Side chains at the interface of a minibinder and a methyltransferase domain

A tyrosine in a loop is the only aromatic residue at the site considered here, on a methyltransferase domain protein from Rhodobacterales. The rest of the site mixes aliphatic, polar and charged residues from helices, strands and loops. The binder is a 94-residue minibinder. Every structure and every effect on binding described here is computed rather than measured.

Target sequence: MTSKVIGVLPGSPDQDPPKKARRMSKDNVRRKFLEKLPKGGIAVEIGVWQGAFSPTIIELIAPDKLVLIDPWAHIEDDSHAEAFVGRTGKTKMDKIFDGVVKQFAPEIAAGQVAVIRDFSVPALAQFADQTISFAYVDGDHSYEGVSADLAALFPKMKRGGIMAFDDYHRRGWWGDGVIRAINEFLGAHPRDLRIRAVVGAQIAIEVLDPTDAPA

Starting binder: MSEKEKKLLENIDMVVDGLVDLADLIKDGVTTNRRIIKGVTMVLVRRHYEPEDDIKDFVDRIIKKAKKRIGNKDIFELLMKILREILEEMEAEQ

This is the structural model for those sequences.
Amino acid sequence: MTSKVIGVLPGSPDQDPPKKARRMSKDNVRRKFLEKLPKGGIAVEIGVWQGAFSPTIIELIAPDKLVLIDPWAHIEDDSHAEAFVGRTGKTKMDKIFDGVVKQFAPEIAAGQVAVIRDFSVPALAQFADQTISFAYVDGDHSYEGVSADLAALFPKMKRGGIMAFDDYHRRGWWGDGVIRAINEFLGAHPRDLRIRAVVGAQIAIEVLDPTDAPA
Amino acid sequence: MSEKEKKLLENIDMVVDGLVDLADLIKDGVTTNRRIIKGVTMVLVRRHYEPEDDIKDFVDRIIKKAKKRIGNKDIFELLMKILREILEEMEAEQ
């Protein structure tokens, strides 16, 4: 598997204020998005980086267990920081990963948080089918990346489960890749999936129970 | 203007912004499935509509603002038709 140039975006929650007084802040939009979604169960966050959003998922989804999935991997051409690596023996991504583990150390010890340092597809393969209640997908934003995450994630979702996506828009480097991947997957599963929520650039897709599916 | 009116206008603007983005996707052929278009429109309306608001007034204001911001007339008419379908469905639920 090739690490993509866009691998771990600093999808930094370093939020610029809205340009207009009538716009909600990015953090407020994300909170509005999550607050009315179903709670509990096993949750997964794909694309974690510094772990800044993970506490919001814990607060508003209130899962029994949150699994953090991120490769924390170097992009091949960015390894030229080896002078500082030599001093500590760790790359920048190793330090970010260690920070996340330290941040959630109490929850990890209590079994409330688990961390999988791997790419999303092999990490998701570790789950039994129909076990995930909530997934927040914020990994590789390419069309291929989102499509692969959807294909790997869908069989792992329980009925009534929510697949939530960041950056359902075209204004990023990914162009229409996120939207195309999600729309094509929705179109391929018309009896299995429905749109549950859209708030700003956040979209939630519900995996239908067969008794709730349209005829 | 009152705090109630300010909140109502903010919610209307959230829906209209979403509809403008949706209209651009339709225009460029990225979103063509009517089920998806209606689904996105439905959840935009339901998430920003408050129970104390008049649903017909809410939808009518959305249509009025969207008309000014969505330049493609065929796409605006599609979304207006969908918004009216949603209004009828929500009124039937009351």

Each mutant is built on, and compared with, the best design so far, called the current lead.

Mutant 1. V43A shortens binder Val43 in helix 2. The starting design has no reliable placement on the target, so the valine's contacts are unknown. Should V43A be made, recognition of the target is predicted to deteriorate. The mutant is not placed reliably either, so contacts cannot explain the loss. The start remains the current lead.

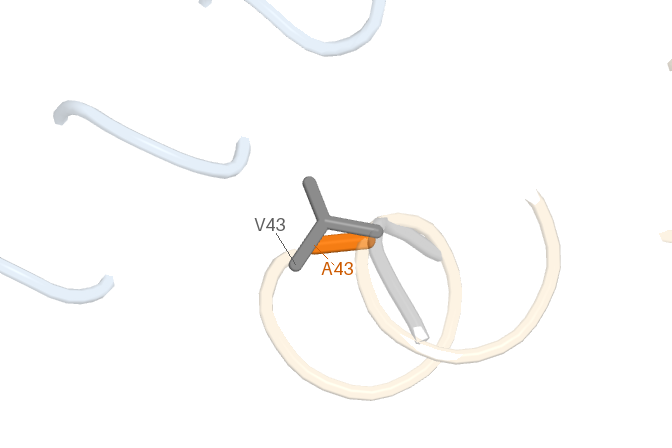
V43A, with the old binder laid onto the new pose, the old side chain gray and the new one orange; target residues, otherwise blue, are too distant to be drawn. Each close-up shows one of several predicted models, with close polar atoms joined by dashes; the description keeps to bonds found in a majority of the models.

Mutant 2. M80K puts a positive charge in place of binder Met80, in helix 4, whose contacts are likewise unknown. The predicted binding outlook is strongly positive. The binder now adopts a definite pose, yet Lys80 makes no lasting contact with the target, so the effect may be indirect. M80K is carried forward.

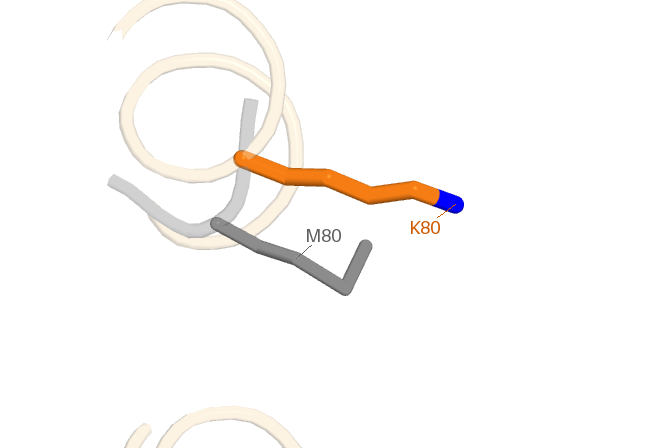
M80K, with no target residue near enough to be drawn.

Mutant 3. V30A trims binder Val30, a loop residue resting against target Arg170, Asp176 and Ile179. The modelled interface after V30A is plausibly much less stable. The binder's placement becomes uncertain, suggesting that valine's two methyl groups are needed to fill this patch. Val30 stays.

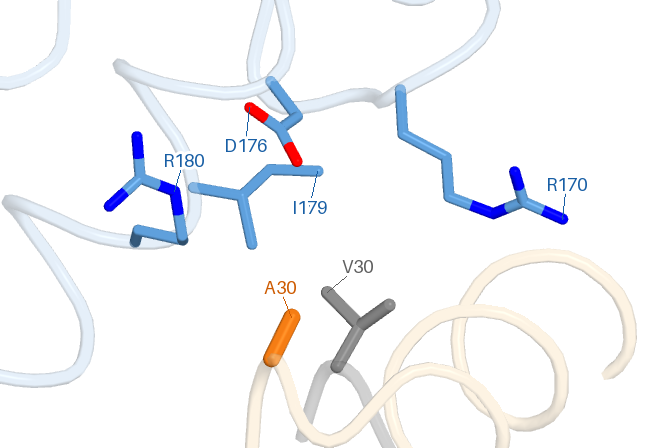
V30A beside target Arg170, Asp176, Ile179 and Arg180.

Mutant 4. D13E/M14R/L25P alters binder helix 1, where Asp13 and Met14 have no steady partner and Leu25 lies against target Arg170 and Ile179. Should these swaps be made, recognition is expected to deteriorate sharply. No dependable pose remains. Proline removes leucine's nonpolar bulk and lacks the backbone NH a helix needs, making it the likeliest cause, although it is not tested alone.

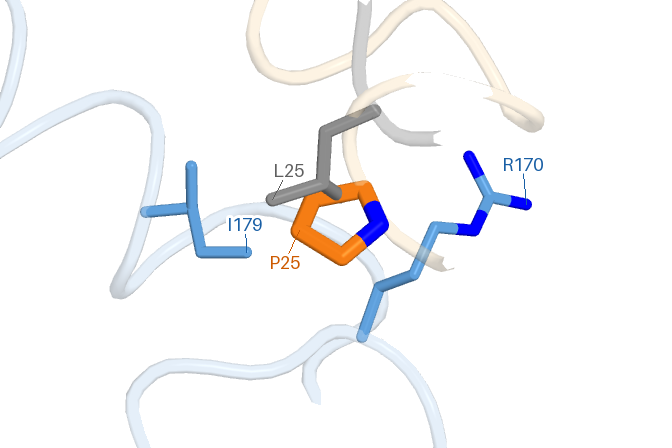
L25P beside target Arg170 and Ile179.

Mutant 5. D28Y replaces binder Asp28 in helix 1, which leans on target Arg170 and forms a salt bridge with it. The computed binding outlook is strongly negative. The binder no longer settles in a clear position. Tyrosine can stack against arginine, but a compact negative charge appears to suit this spot much better.

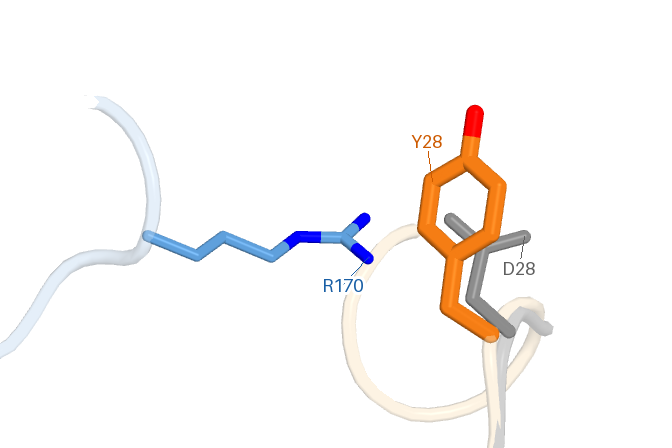
D28Y near target Arg170, with the mutant laid onto the earlier design's pose.

Mutant 6. V40M lengthens binder Val40 in helix 2, which only grazes target Ile195 and Val198. The predicted interface after V40M is plausibly far less stable. No new contacts can be trusted. A light contact need not mean spare room, and the long, flexible methionine may fit poorly where a short, branched residue sits comfortably.

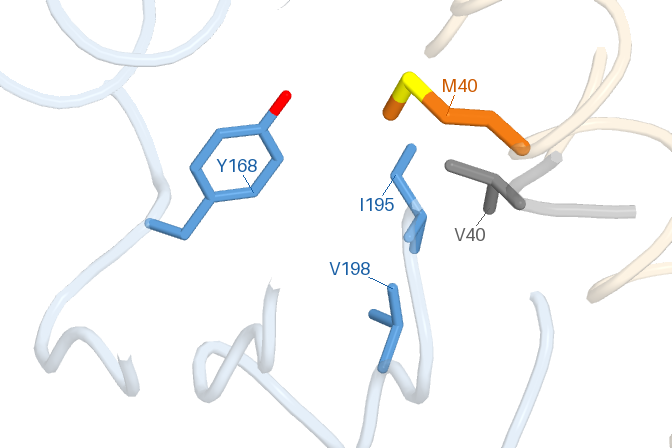
V40M with target Tyr168, Ile195 and Val198.

Mutant 7. V43G removes the side chain of binder Val43, which in the current lead lies across the target strand at Ile195, Arg196, Ala197 and Val198. Should V43G be made, recognition is predicted to improve greatly. Gly43 forms a backbone-to-backbone hydrogen bond with target Val198. Elsewhere, binder Asn11 gains a hydrogen bond to target Lys32, and binder Met14 meets target Met24 and Lys32. Glycine usually costs helix stability, but here it probably lets the backbones approach more closely than even alanine would allow. The current lead becomes V43G/M80K.

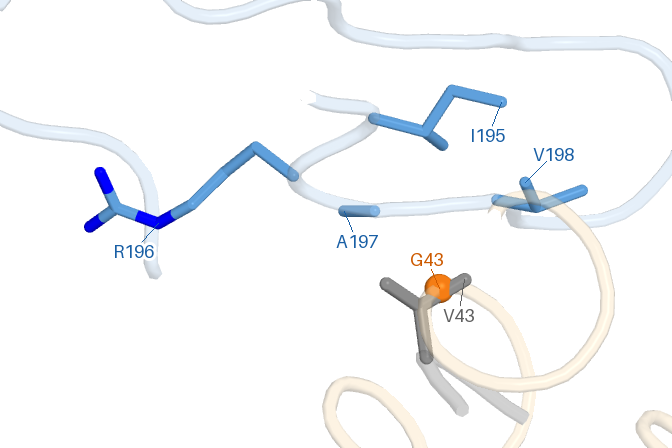
V43G against target Ile195, Arg196, Ala197 and Val198.

Mutant 8. V30E brings a carboxylate into the binder loop, where Val30 touches target Arg170, Asp176 and Ile179. The expected binding outlook is strongly negative. The pose becomes unreliable. Although Arg170 offers an opposite charge, glutamate would also lie near acidic Asp176 and nonpolar Ile179. As with alanine, the loss of valine's snug fit may be the main problem.

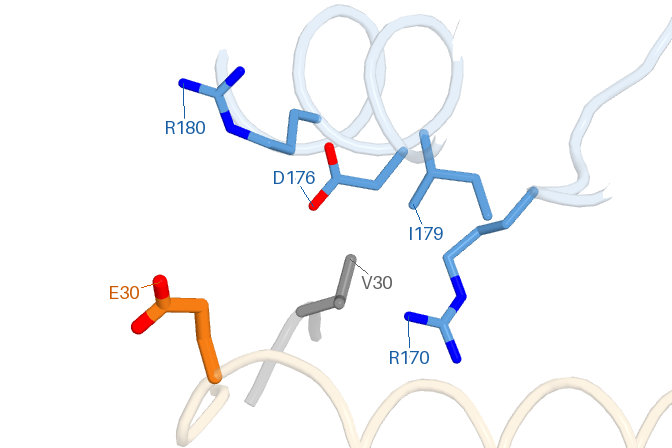
V30E laid onto the earlier design's pose, with target Arg170, Asp176, Ile179 and Arg180.

Mutant 9. H48I exchanges binder His48 in helix 2, which sits against target Lys32 and Val199, for a branched aliphatic residue. The modelled interface is plausibly less stable. Ile48 still reaches Lys32 but loses Val199, and the hydrogen bond from binder Asn11 to Lys32 disappears. The flat histidine ring seems better shaped to span both partners, and it stays.

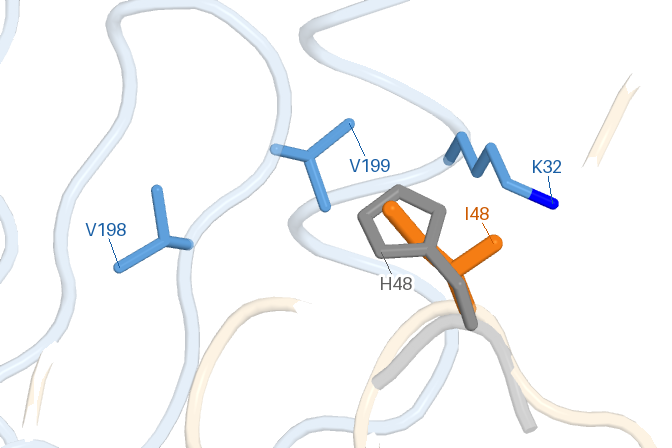
H48I with target Lys32, Val198 and Val199.

Mutant 10. E50G strips the side chain from binder Glu50, a loop residue that forms a salt bridge with target Lys36. Should E50G be made, predicted recognition falls steeply. The binder cannot be placed with confidence. Losing the charge pair is the simplest explanation, though glycine may also loosen the loop.

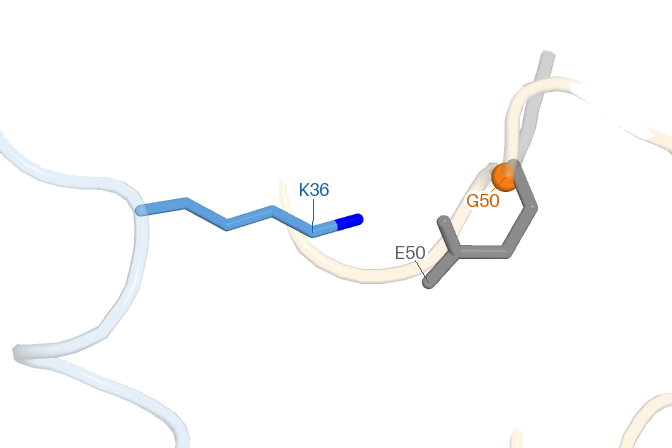
E50G near target Lys36, with the mutant laid onto the earlier design's pose.

Mutant 11. M14Y/D21N/L25K changes binder helix 1. Met14 contacts target Met24 and Lys32, Asp21 brushes target Arg171, and Leu25 rests on target Arg170 and Ile179. The predicted binding outlook is strongly negative. The binder takes a different pose: its Tyr14 meets target Pro190 and Arg191, its Asn21 hydrogen-bonds to the Pro190 backbone, and its Lys25 lies against target Ile195 and the like-charged Arg194. Lysine may be unwelcome beside Arg170 in the original pose, but the three effects cannot be separated.

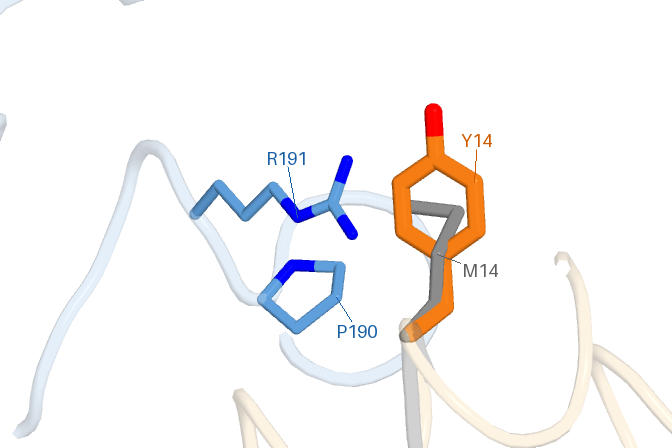
M14Y with target Pro190 and Arg191, the old binder laid onto the new pose.

Mutant 12. D28Y returns, now in a binder carrying Gly43, where Asp28 still contacts target Arg170 and pairs with its charge. The computed interface is plausibly much less stable. Again no clear pose emerges. The same result in two backgrounds strengthens the inference that this salt bridge matters.

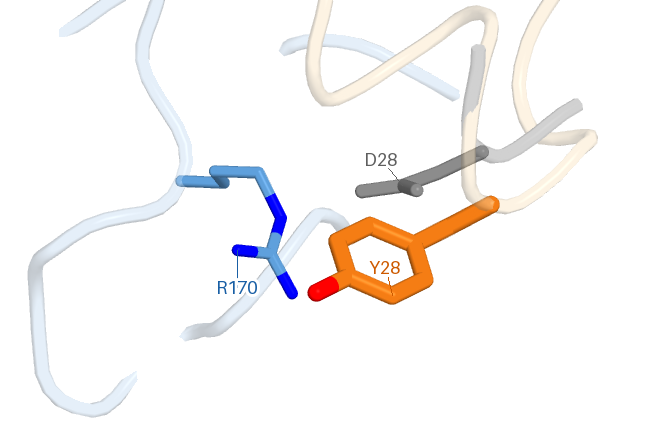
D28Y beside target Arg170.

Mutant 13. V40I/G43A/H48N alters binder helix 2. Val40 lightly touches target Tyr168, Ile195 and Val198, Gly43 bonds to the Val198 backbone, and His48 contacts target Lys32 and Val199. Should these swaps be made, recognition is expected to deteriorate severely. The placement is now doubtful. Alanine's methyl group may hold the backbones apart, and asparagine may cover less surface than histidine, but no single swap can be blamed.

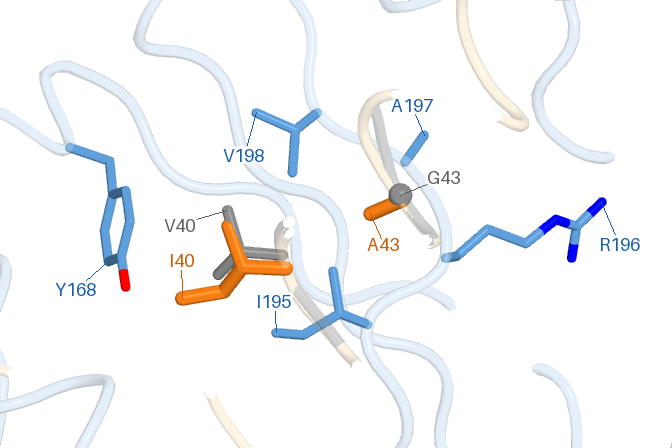
G43A and V40I laid onto the earlier design's pose, with target Tyr168, Ile195, Arg196, Ala197 and Val198.

Mutant 14. T31L/I36E/G43F replaces binder Thr31, a loop residue hydrogen-bonded to target Asn183, and two helix 2 residues: Ile36, against target Asn183 and Leu186, and Gly43, bonded to target Val198. The modelled binding outlook is strongly negative. No credible pose survives. Each swap could contribute, since leucine lacks the hydroxyl, glutamate puts charge beside Leu186, and phenylalanine probably crowds the strand.

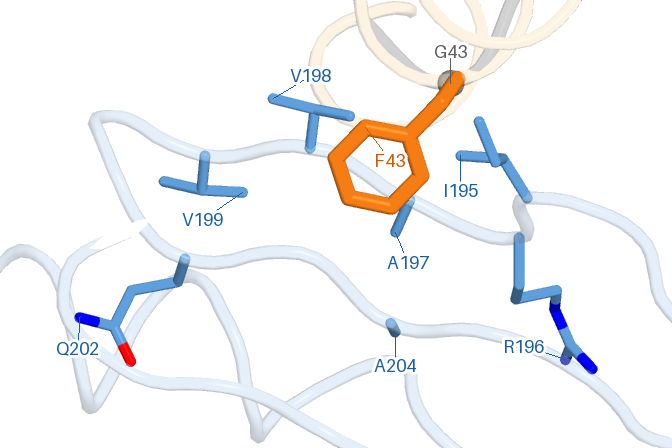
G43F laid onto the earlier design's pose, with target Ile195 through Val199, Gln202 and Ala204.

Mutant 15. D24I/R35I/L44G changes binder Asp24 in helix 1, which skims target Arg170, along with Arg35 and Leu44 in helix 2, which rest on target Pro190 and Val198 respectively. The predicted interface is plausibly far less stable. The binder's position is unresolved. Lost packing at Pro190 and Val198 could be responsible, as could a helix weakened by neighbouring glycines. The current lead is still V43G/M80K.

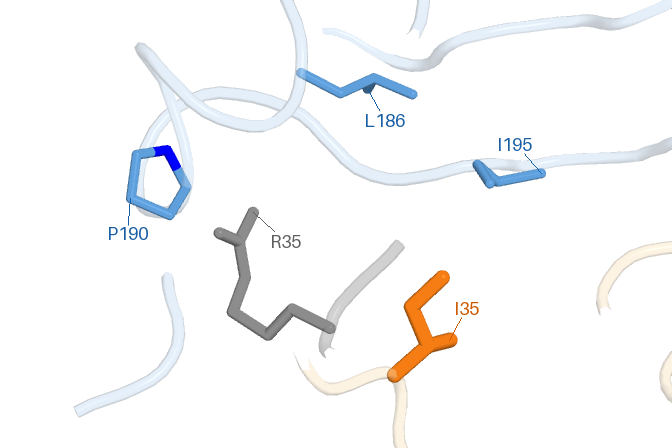
R35I with target Leu186, Pro190 and Ile195.

Mutant 16. V40I/R47S/D74E alters binder helices 2 and 4. Val40 grazes target Tyr168, Ile195 and Val198, while Asp74 has no steady partner. Binder Arg47 lies against target Lys32, Lys36, Ala197 and Val199, hydrogen-bonds to the Lys32 backbone and forms a salt bridge with target Glu35, with its charge close to both lysines. Should these swaps be made, recognition is predicted to improve. Ile40 now nestles against Tyr168. Ser47 hydrogen-bonds through its backbone to Lys36 and also bonds to the Val198 backbone, while Glu74 has no lasting target contact. Relief of charge repulsion may help, as may isoleucine, which unlike methionine adds bulk while keeping valine's branching. Neither effect is isolated, and all three swaps are carried forward.

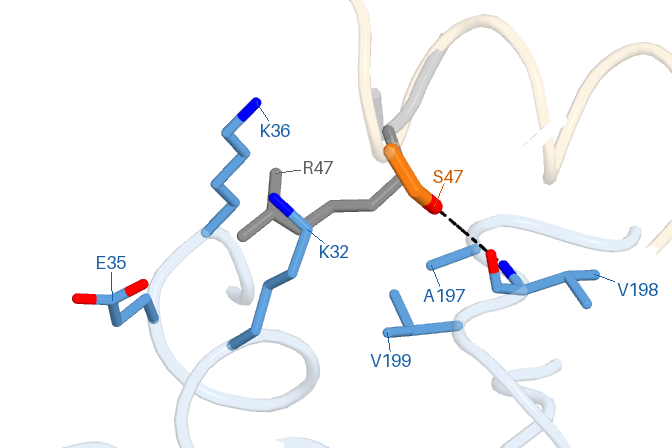
R47S with target Lys32, Glu35, Lys36, Ala197, Val198 and Val199.

Mutant 17. V30N places a polar amide in the binder loop, where Val30 now contacts target Asp176 and Ile179. The computed binding outlook is strongly negative. The pose shifts, leaving Asn30 in only faint contact with target Gly187 and Ala188. Together with alanine and glutamate, this suggests that the position needs both valine's bulk and its nonpolar character.

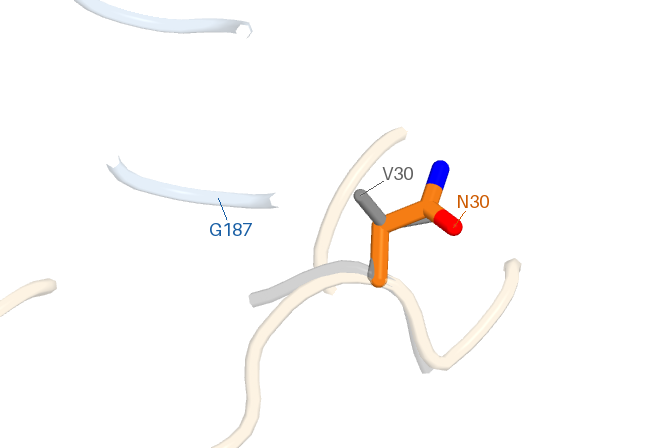
V30N near target Gly187, with the old binder laid onto the new pose.

The best design overall is mutant 16, which carries V40I/V43G/R47S/D74E/M80K. It has a confidently modelled interface and is predicted to bind far better than the start.

Final binder: MSEKEKKLLENIDMVVDGLVDLADLIKDGVTTNRRIIKGITMGLVRSHYEPEDDIKDFVDRIIKKAKKRIGNKEIFELLKKILREILEEMEAEQ

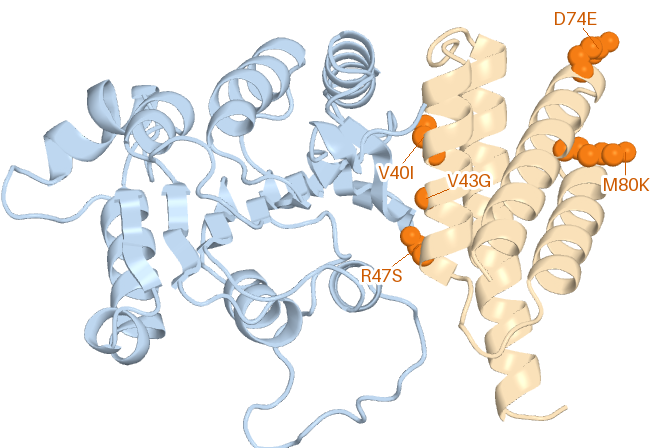
The whole final complex, with the target pale blue, the binder pale orange and the side chains that differ from the start as orange spheres.

The predictions favor a binder whose helix 2 lies close to the target strand around Val198. Glycine at binder position 43 has the clearest support, with Leu44 covering Val198 and His48 spanning target Lys32 and Val199. Branched Ile40 against target Tyr168 and small, polar Ser47 are favored as part of a group. Binder Lys80 is also strongly favored over methionine, for reasons the contacts do not reveal.

Around target Arg170 and Ile179, the predictions favor nonpolar Leu25 and Val30 on the binder. Binder Thr31, Arg35 and Ile36 add hydrogen bonds and packing at target Asn183, Leu186 and Pro190, though these three, like Leu25, are varied only in combination. Acidic residues are preferred at binder positions 28 and 50, opposite target Arg170 and Lys36. The predictions argue against removing either salt bridge, adding a side chain at 43, or placing a smaller or polar residue at 30, methionine at 40 or isoleucine at 48.